Binding a charged, strand-edged face of the metallophosphoesterase MTH_1774

The site considered here poses a mixed chemical problem. An exposed target strand offers its backbone for pairing, but the side chains around it alternate between greasy and charged, so a binder has to bury nonpolar surface without leaving charges unanswered. The target is the probable metallophosphoesterase MTH_1774 from Methanobacteriales, and the binder is a 68-residue miniprotein. No experiment has tested any of this: the structures and the effects on binding are all model predictions.

Target sequence: MLIGVISDTHIPDRASEIPEAVFDAFRDVELILHAGDLTSPDILTELETLAPVECVQGNMDRHYGIETPRSRLFEIESFRVGLIHGEVYPRGDTQQLRYLGLELGADVLISGHTHQPFIRELEDMVLLNPGSPTVPRLTDPSVMVLRIDGEKLDAEIIRTGAPVCRSLNFRR

Starting binder sequence: MRYRIVFIFKDGGKLRVIDFEIDDDDLSLEGLFALLAYLLRFKNVGPDELEFIAERFLRLRRRRRRRR

Modelled complex:
């Protein structure tokens, strides 16, 4: 199953439109997960032209009158995929995110909020963040694509705009 | 250009994670063989996992060709 993962679009409050690269990256996906901070319901309608969309509430969405669940858990093949915006202190703290993932029962926790993509292996789960395709924080604009097949999953961070900097990055 | 990918495999209820980057220059058949040879260093990397990783690698290669 191919899944598009997107977060922190901030349209129209901080950006004007979804980049064309998002539609290119998601053209074959069967489901889209949005980790919140839309900030218009029209974003859901636009993404729904590609695949069914599931969304959770970001910190800015309620201010704009958008009513979505605070968190979701999806059982996709053998994986328990959690979706939450990830409003934790300090921002992006992996232990606070881990606590939220444990409460959800997630193997894989998708969060946003930081506008920075990351992949973090913890003892009992993997943390994923797609970044922001429109308003990244000191990084490239991005989305993420997941592929799940039985007990196998891969996740790719996909840039949706011009490259910002090169990183020497072999994870251990 | 580099491609950032993580592979996650469930094994007896535990997660095995392989996180690496693929340089655009290594997105070749020689690069695929080098990747698979590297992965054989991991315990319990079976044929299904190798096939899953190889399939992703080949999809990246096809996507790059569409961009010229």
């Amino acid at each position: 199953m191919l899944i598009g993962v997107i977060s922190d679009t901030h349209i129209p409050d901080r950006a004007s439109e979804i980049p064309e690269a998002v539609f290119d990256a998601f053209r074959d996906v069967e489901l889209i997960l949005h980790a919140g901070d839309l900030t218009s319901p029209d974003i859901l309608t636009e993404l729904e032209t590609l695949a069914p969309v599931e969304c959770v509430q970001g910190n800015m969405d309620r201010h704009y009158g958008i009513e979505t669940p605070r968190s979701r858990l999806f059982e996709i093949e053998s994986f328990r995929v959690g979706l939450i915006h990830g409003e934790v202190y300090p921002r992006g703290d992996t232990q606070q995110l881990r606590y939220l993932g444990l409460e959800l029962g997630a193997d894989v926790l998708i969060s946003g909020h930081t506008h920075q993509p990351f992949i973090r292996e913890l003892e009992d789960m993997v943390l994923l963040n797609p970044g922001s395709p429109t308003v990244p924080r000191l990084t490239d604009p991005s989305v993420m694509v997941l592929r799940i097949d039985g007990e196998k999953l891969d996740a790719e961070i996909i840039r949706t705009g011009a490259p910002v900097c090169r990183s020497l990055n072999f994870r251990r | 250009m580099r491609y950032r990918i993580v592979f996650i495999f469930k094994d007896g209820g535990k997660l095995r994670v392989i996180d690496f980057e693929i340089d655009d220059d290594d997105l070749s058949l020689e690069g695929l063989f080098a990747l698979l040879a590297y992965l054989l260093r991991f315990k319990n990397v079976g044929p299904d996992e190798l096939e899953f990783i190889a399939e992703r690698f080949l999809r990246l290669r096809r996507r790059r060709r569409r961009r010229r």

In the starting model, strand 1 of the binder lies along target residues 151 to 157. Binder residues Arg4, Val6, Ile8 and Lys10 form backbone-to-backbone hydrogen bonds with target Ile157, Ala155, Leu153 and Glu151. Ile8 also rests on target Phe79, Val126 and Leu153, while Phe9 covers target Lys152. The side chain of Lys10 forms a salt bridge with target Asp107. From helix 2, Phe52 lies over a target patch that includes Arg147 and Leu153, and Glu55, Arg56 and Arg63 form salt bridges with target Arg147, Asp154 and Glu156. Each step below swaps one or two binder residues in the incumbent, the best design so far.

Step 1. The swaps are I8L + R56Q, one in strand 1 and one in helix 2. Together they are predicted to bind much more weakly, and the starting design remains the incumbent. Before the change, Ile8 sits among target Phe79, Val126 and Leu153, and Arg56 bridges to target Asp154 and Glu156. The variant has no reliably modelled pose, so its new contacts cannot be read. One likely contributor is the loss of positive charge at position 56, opposite two acidic target residues, but the pair does not show which swap matters more.

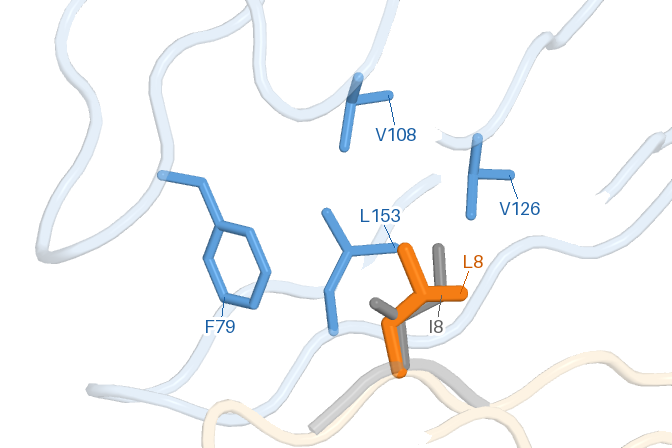
Close-up of I8L, with the old side chain in gray, the new one in orange and target residues Phe79, Val108, Val126 and Leu153 in blue. The close-ups each come from a single predicted structure, whose polar contacts are dashed; the description keeps to bonds found in a majority of the models.

Step 2. D23R + L32I changes one residue in strand 2 and one in helix 1. Predicted affinity increases, and the double variant becomes the incumbent. Neither position has a lasting contact with the target before or after the change. The only difference at the interface is that binder Arg4 now also packs against target Ile157. That small gain does not clearly account for the result, and the two swaps cannot be ranked against each other.

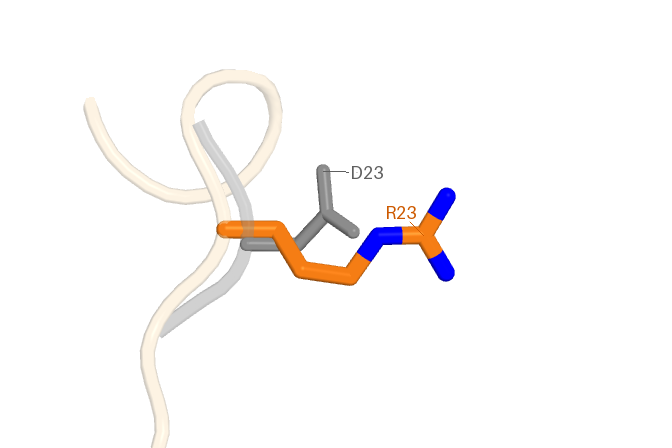
Close-up of D23R, where no target residue is close enough to be drawn.

Step 3. L60F + R63K alters two neighboring parts of helix 2. This pair is expected to reduce affinity strongly, so the incumbent stands. Leu60 previously only grazes target Glu156, whereas Phe60 packs against it. Arg63 gives up its salt bridge with the same glutamate when it becomes lysine, even though the positive charge is kept. Arg4 adds a side-chain hydrogen bond to the backbone of target Ile119. A plausible reason for the loss is that a bulky aromatic ring is a poor partner for a charged carboxylate, though the pair leaves this unproven.

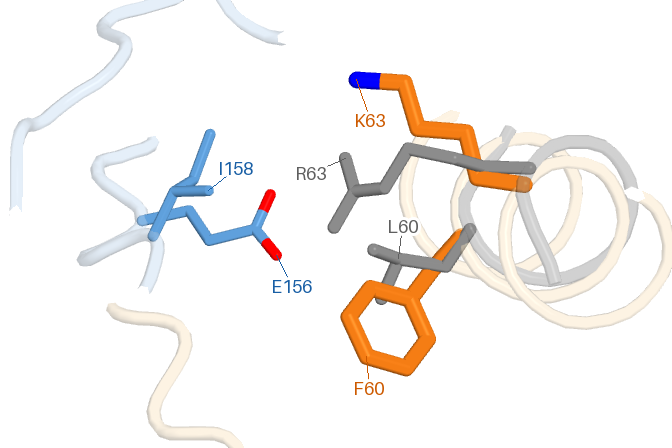
Close-up of L60F and R63K, with target residues Glu156 and Ile158.

Step 4. I8W + R56H returns to the strand 1 and helix 2 positions of step 1 with different side chains. The variant is predicted to bind more weakly, and the incumbent is kept. Trp8 keeps the backbone pairing with target Leu153 and reaches target Ile119, Asp154 and Ala155, but it loses Phe79. His56 still contacts target Asp154 and Glu156, now through hydrogen bonds instead of salt bridges. Elsewhere, Arg4 loses its backbone bond to target Ile157. Tryptophan may simply be too large for the space that Ile8 fills, although the histidine could share the blame.

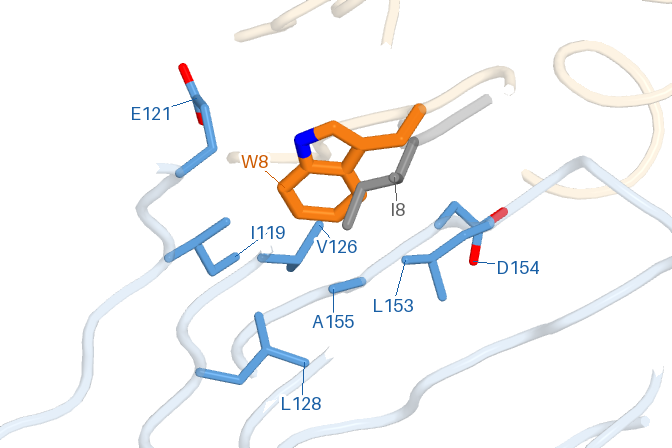
Close-up of I8W, with target residues Ile119, Glu121, Val126, Leu128, Leu153, Asp154 and Ala155.

Step 5. V6D + E49L places an acid in strand 1 and a nonpolar residue in helix 2. Predicted affinity decreases sharply, and the incumbent is unchanged. Val6 originally packs on target Ile119 and Ala155. Asp6 keeps the backbone bond to Ala155 but no longer packs against it, while Leu49 gains packing on target Lys152. Binder Ile8 also loses target Phe79. The likeliest reading is that a charged side chain is badly suited to the nonpolar surface beneath position 6, with the caveat that E49L is not tested separately.

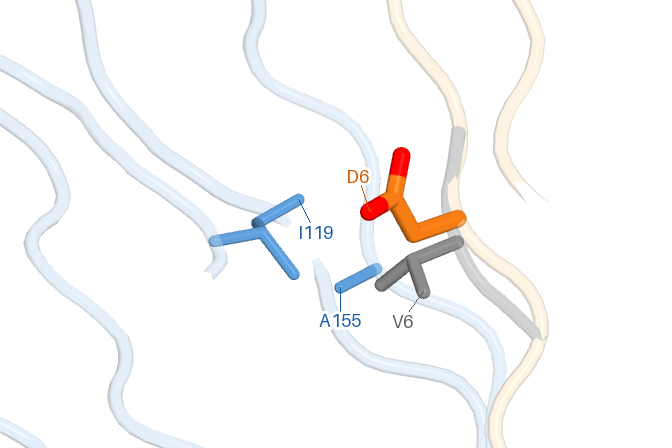
Close-up of V6D, with target residues Ile119 and Ala155.

Step 6. F9R is a single swap in strand 1. On its own it is predicted to weaken binding by a large margin, and the incumbent holds. Phe9 packs on target Lys152, but Arg9 gives up that contact and makes only a marginal approach to target Glu151. The neighborhood shifts as well: Arg4 loses its backbone bond to target Ile157, and Ile5 loses its packing on target Glu156. The probable cause is that an aromatic ring can cover a lysine, while a second positive charge beside it cannot do so comfortably.

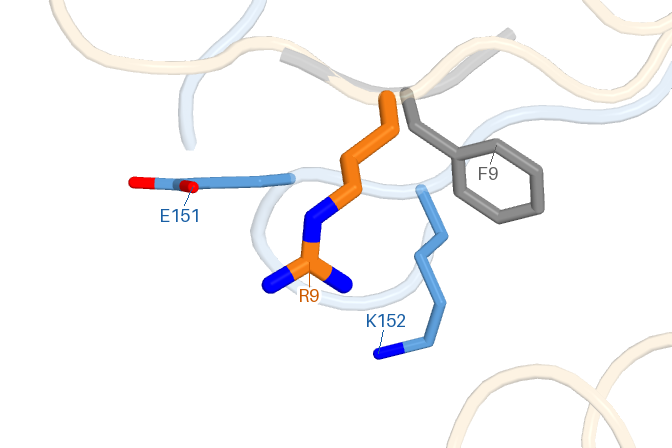
Close-up of F9R, with target residues Glu151 and Lys152.

Step 7. I8R + F9Q makes two adjacent strand 1 positions polar. The outcome is a large expected reduction in affinity, with no change of incumbent. In the incumbent, Ile8 contacts target Phe79, Val126 and Leu153, and Phe9 covers target Lys152. The variant's pose is too uncertain to interpret. Placing a charge where Ile8 meets three nonpolar residues is a reasonable suspect, and the loss of the aromatic ring at position 9 may add to it.

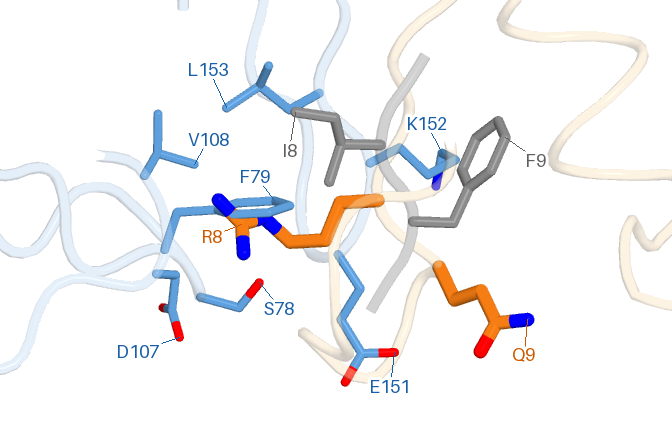
Close-up of I8R and F9Q laid onto the earlier design's pose, with target residues Ser78, Phe79, Asp107, Val108, Glu151, Lys152 and Leu153.

Step 8. E55N + R63Q replaces two charged helix 2 residues with neutral ones. Predicted affinity is essentially unchanged, and the incumbent is retained. Glu55 loses its salt bridge with target Arg147, and Arg63 loses its own with target Glu156; neither replacement makes a stable contact. Binder Arg56 gains packing on target Arg147. Salt bridges at an exposed surface often contribute little because water competes for the charges, which may be why losing both costs so little here.

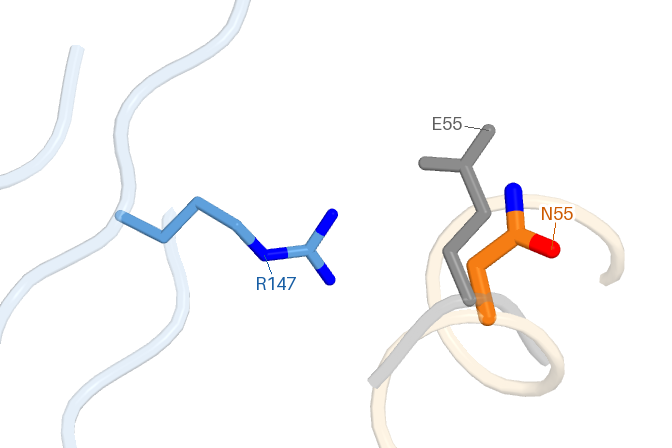
Close-up of E55N, with target residue Arg147.

Step 9. I5Y + E55D combines a larger strand 1 residue with a shorter acid in helix 2. The pair is expected to reduce affinity, and the incumbent remains. Ile5 packs on target Glu156, but Tyr5 finds no lasting partner. Asp55 retains the salt bridge with target Arg147. Arg4 also loses its backbone bond to target Ile157, and Val6 its packing on target Ala155. Because the salt bridge survives, the bulk of Tyr5 is the more likely source of trouble, though the data do not isolate it.

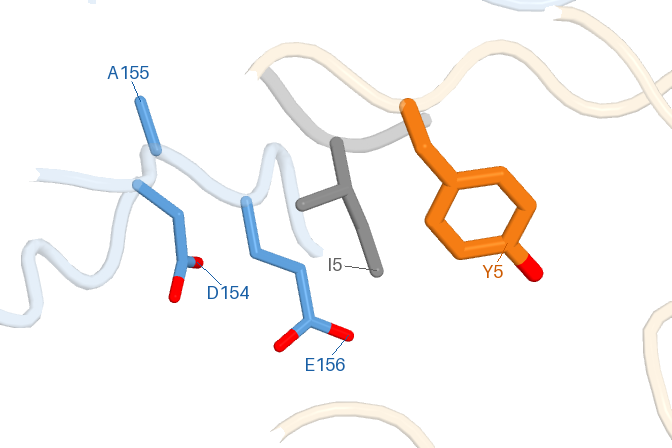
Close-up of I5Y, with target residues Asp154, Ala155 and Glu156.

Step 10. I8V is a lone strand 1 swap that trims one carbon from the side chain. It is predicted to bind about as tightly as the incumbent, which is not replaced. Val8 keeps every contact of Ile8: target Phe79, Val126 and Leu153, plus the backbone pairing with Leu153. Leu15 gains contact with target Asp124, while Val6 loses packing on target Ala155. The similarity is easy to rationalize, since valine is also nonpolar and compact.

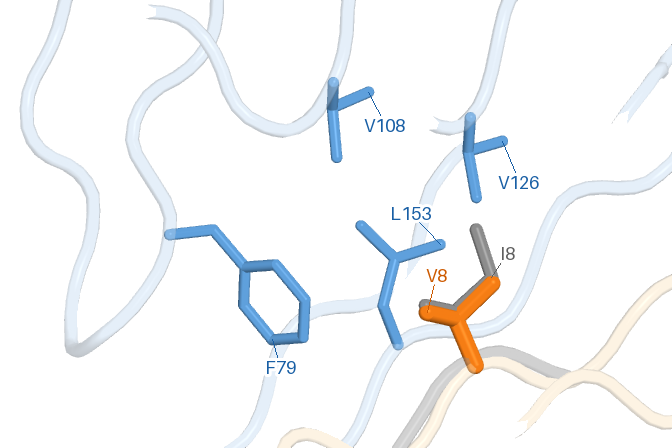
Close-up of I8V, with target residues Phe79, Val108, Val126 and Leu153.

Step 11. Y3M + E55R changes the start of strand 1 and reverses a charge in helix 2. The variant is predicted to bind more weakly, leaving the incumbent in place. Tyr3 makes only a fleeting contact with target Glu156, and Met3 makes none that lasts. Glu55 trades its salt bridge with target Arg147 for no stable contact as Arg55. Binder Met1 gains packing on target Arg159, while Val6 loses target Ala155. Setting a positive charge near a positively charged target residue is the likelier problem, but Y3M cannot be excluded.

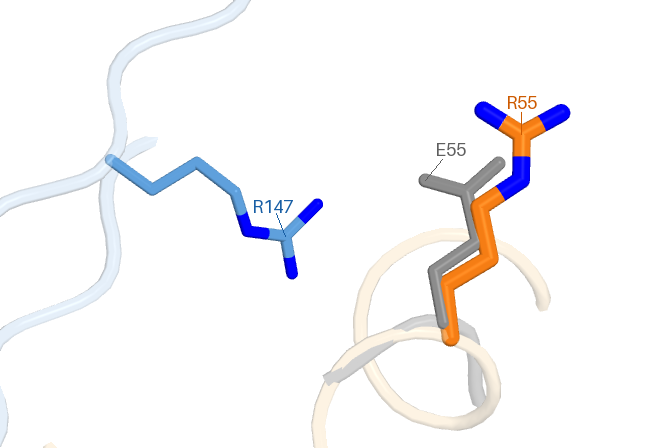
Close-up of E55R, with target residue Arg147.

Step 12. I8M is tested by itself in strand 1. Predicted affinity falls by a wide margin, and the incumbent persists. Met8 retains packing on target Val126 and Leu153 and the backbone pairing with Leu153, but contact with target Phe79 disappears. Methionine is nonpolar too, so greasiness alone is not enough at this position. Its longer, more flexible side chain probably fills the space less well than compact isoleucine.

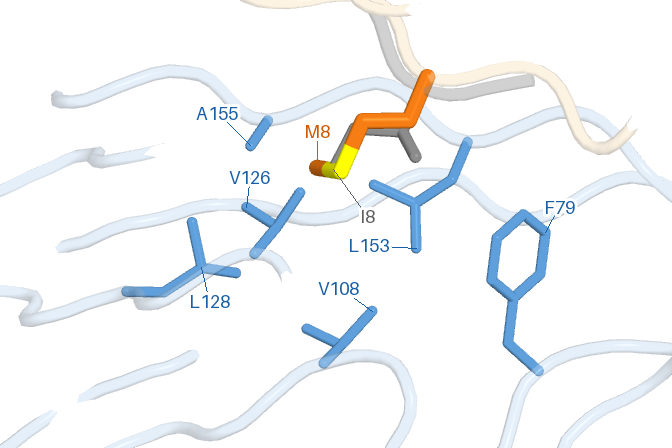
Close-up of I8M, with target residues Phe79, Val108, Val126, Leu128, Leu153 and Ala155.

Step 13. R56E + L60F makes two changes in helix 2, one of them a charge reversal. The combination is expected to reduce affinity greatly, so the incumbent is untouched. Arg56 had bridged to target Asp154 and Glu156. Glu56 instead sits close to both acids with the same charge, although it gains a salt bridge with target Arg147. Phe60 packs on target Glu156, and the whole pose shifts. Repulsion between like charges at position 56 offers a simple explanation, while L60F may also contribute.

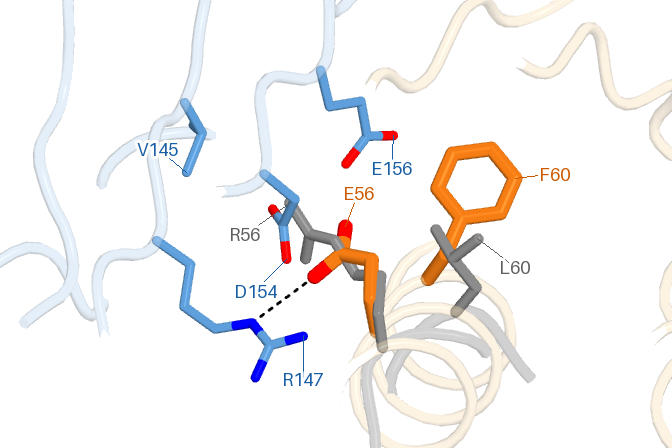
Close-up of R56E and L60F, with target residues Val145, Arg147, Asp154 and Glu156.

Step 14. R4Y + R59K alters strand 1 and helix 2. No meaningful change in affinity is predicted, and the incumbent carries on. Tyr4 preserves the backbone pairing and packing with target Ile157 and adds target Phe170. Lys59, like Arg59, has only marginal contact with the target. Binder Asp19 gains a salt bridge with target Arg171. The backbone bond does not depend on the identity of the side chain, which may help explain why position 4 tolerates the exchange.

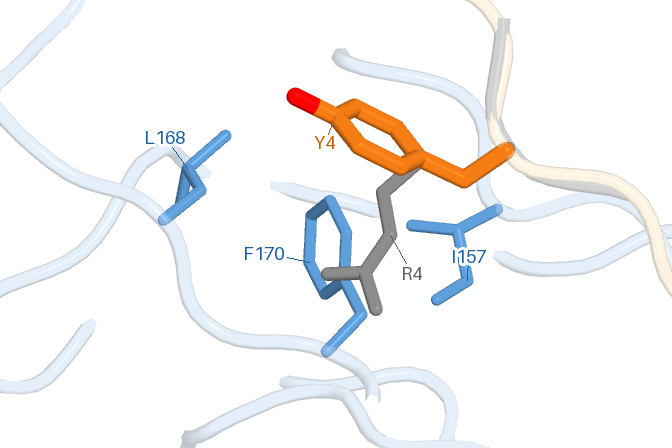
Close-up of R4Y, with target residues Ile157, Leu168 and Phe170.

Step 15. I18F + L35H touches strand 2 and helix 1. The pair is predicted to bind more tightly and is carried forward as the new incumbent. Neither residue has a stable target contact before or after the swap, and no other contact changes. The interface therefore gives no explanation. An effect on the binder's own fold is possible, but nothing here demonstrates it.

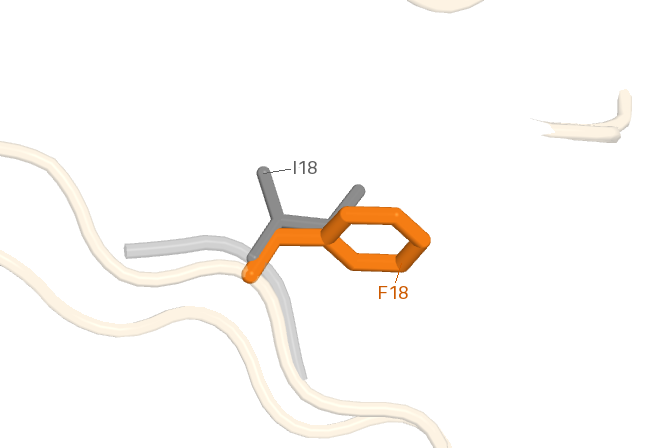
Close-up of I18F, where no target residue is close enough to be drawn.

Step 16. M1Q changes only the first residue, in a loop. Predicted affinity stays level, and the incumbent is kept. Met1 and Gln1 alike make no more than slight contact with target Arg159. With so little at stake on either side of the swap, a neutral outcome is unsurprising.

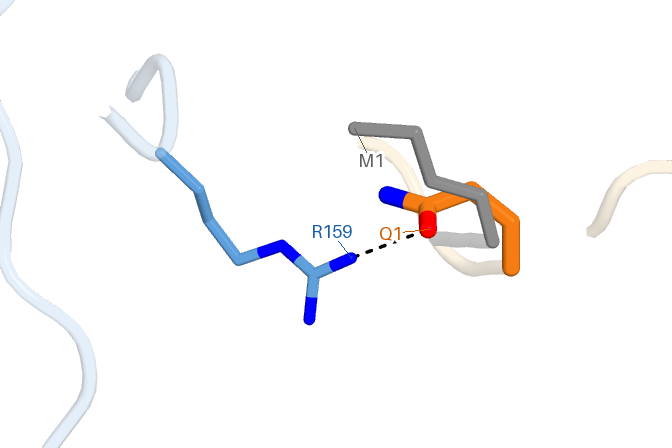
Close-up of M1Q, with target residue Arg159.

Step 17. I22L is a single strand 2 swap between two nonpolar residues of equal size. Predicted affinity increases, and the variant becomes the incumbent. Position 22 does not contact the target in either form. Binder Ile5 gains packing on target Asp154, a modest change that does not fully explain the improvement.

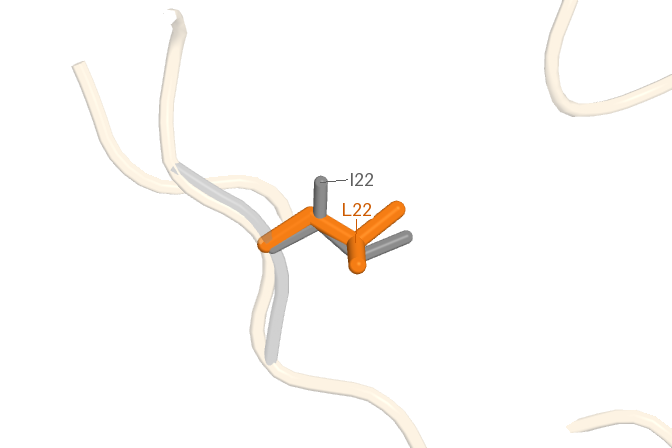
Close-up of I22L, where no target residue is close enough to be drawn.

Step 18. K10E + L15H changes strand 1 and strand 2, reversing a charge at the first position. A steep drop in affinity is predicted, and the incumbent stays. Lys10 forms a salt bridge with target Asp107, and its side chain also hydrogen-bonds to the backbone of target Ser78. Leu15 packs on target Asp107 and Met125. No dependable pose is available for the variant. An acid at position 10 would probably be repelled by target Asp107, but the separate effect of L15H is unknown.

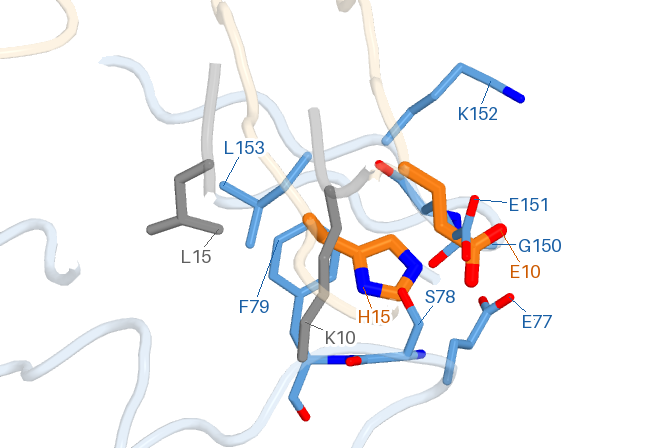
Close-up of K10E and L15H laid onto the earlier design's pose, with target residues Glu77, Ser78, Phe79, Gly150, Glu151, Lys152 and Leu153.

Step 19. M1Q + E49N joins a loop swap to one in helix 2. The pair is predicted to bind far more weakly, and the incumbent is not displaced. Met1 has no lasting contact in this incumbent, and Glu49 only brushes target Lys152. The variant's pose cannot be trusted, and contacts this slight do not explain so large a loss. M1Q alone is neutral in step 16, which points toward E49N, although that test used an earlier incumbent.

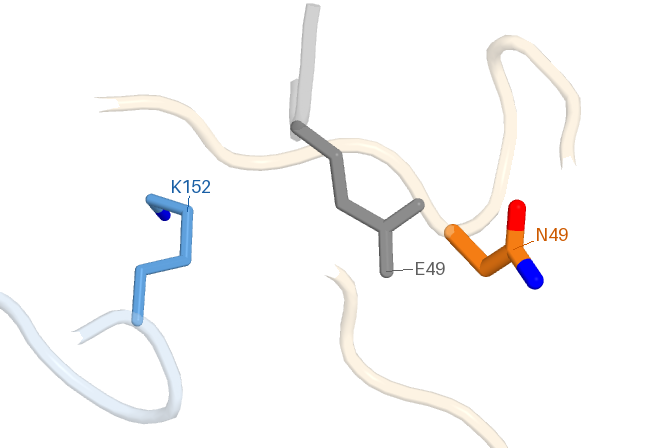
Close-up of E49N laid onto the earlier design's pose, with target residue Lys152.

The best design overall is the incumbent from step 17, which combines D23R, L32I, I18F, L35H and I22L. It is predicted to bind far more tightly than the starting design, while its main interface contacts are largely those present at the outset.

Final binder sequence: MRYRIVFIFKDGGKLRVFDFELRDDDLSLEGIFAHLAYLLRFKNVGPDELEFIAERFLRLRRRRRRRR

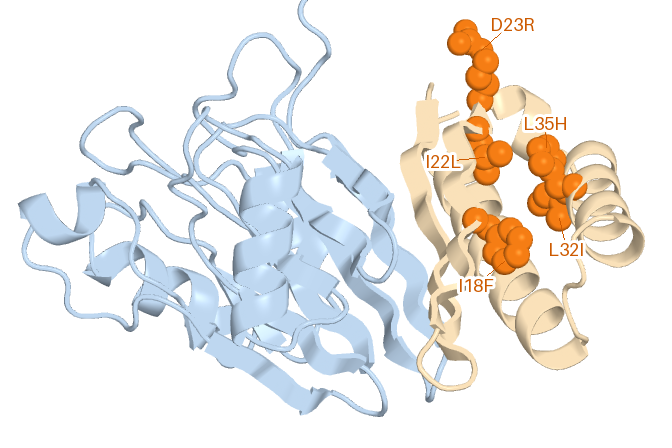
The whole final complex, with the target in pale blue, the binder in pale orange and the side chains that differ from the start as orange spheres.

What this target wants from a binder, according to the predictions, is first a strand that pairs with residues 151 to 157 and presents a compact nonpolar side chain at position 8. Isoleucine and valine serve about equally there, and both touch target Phe79. Methionine alone is strongly disfavored, and leucine, tryptophan and arginine appear only in losing pairs. Position 9 favors phenylalanine over target Lys152; arginine alone is much worse. The models also favor keeping valine at position 6 and isoleucine at position 5, though their replacements were tested only in pairs.

Charge matters most where it faces its opposite. The predictions favor lysine at position 10, near target Asp107, and arginine at position 56, near target Asp154 and Glu156. Neither preference is isolated from a partner swap. Phenylalanine at position 60 is best avoided, since both pairs containing it lose heavily, and Glu49 is safer left alone. Positions 55 and 63 are more forgiving of neutral residues, but a positive charge at 55 is a risk beside target Arg147. Position 4 accepts arginine or tyrosine while its backbone pairing is kept.

Finally, every predicted gain comes from swaps at positions without lasting target contact: 18, 22, 23, 32 and 35. The predictions thus favor preserving the contacting surface and looking for improvement in the rest of the binder, even though the contacts do not reveal why those particular swaps help.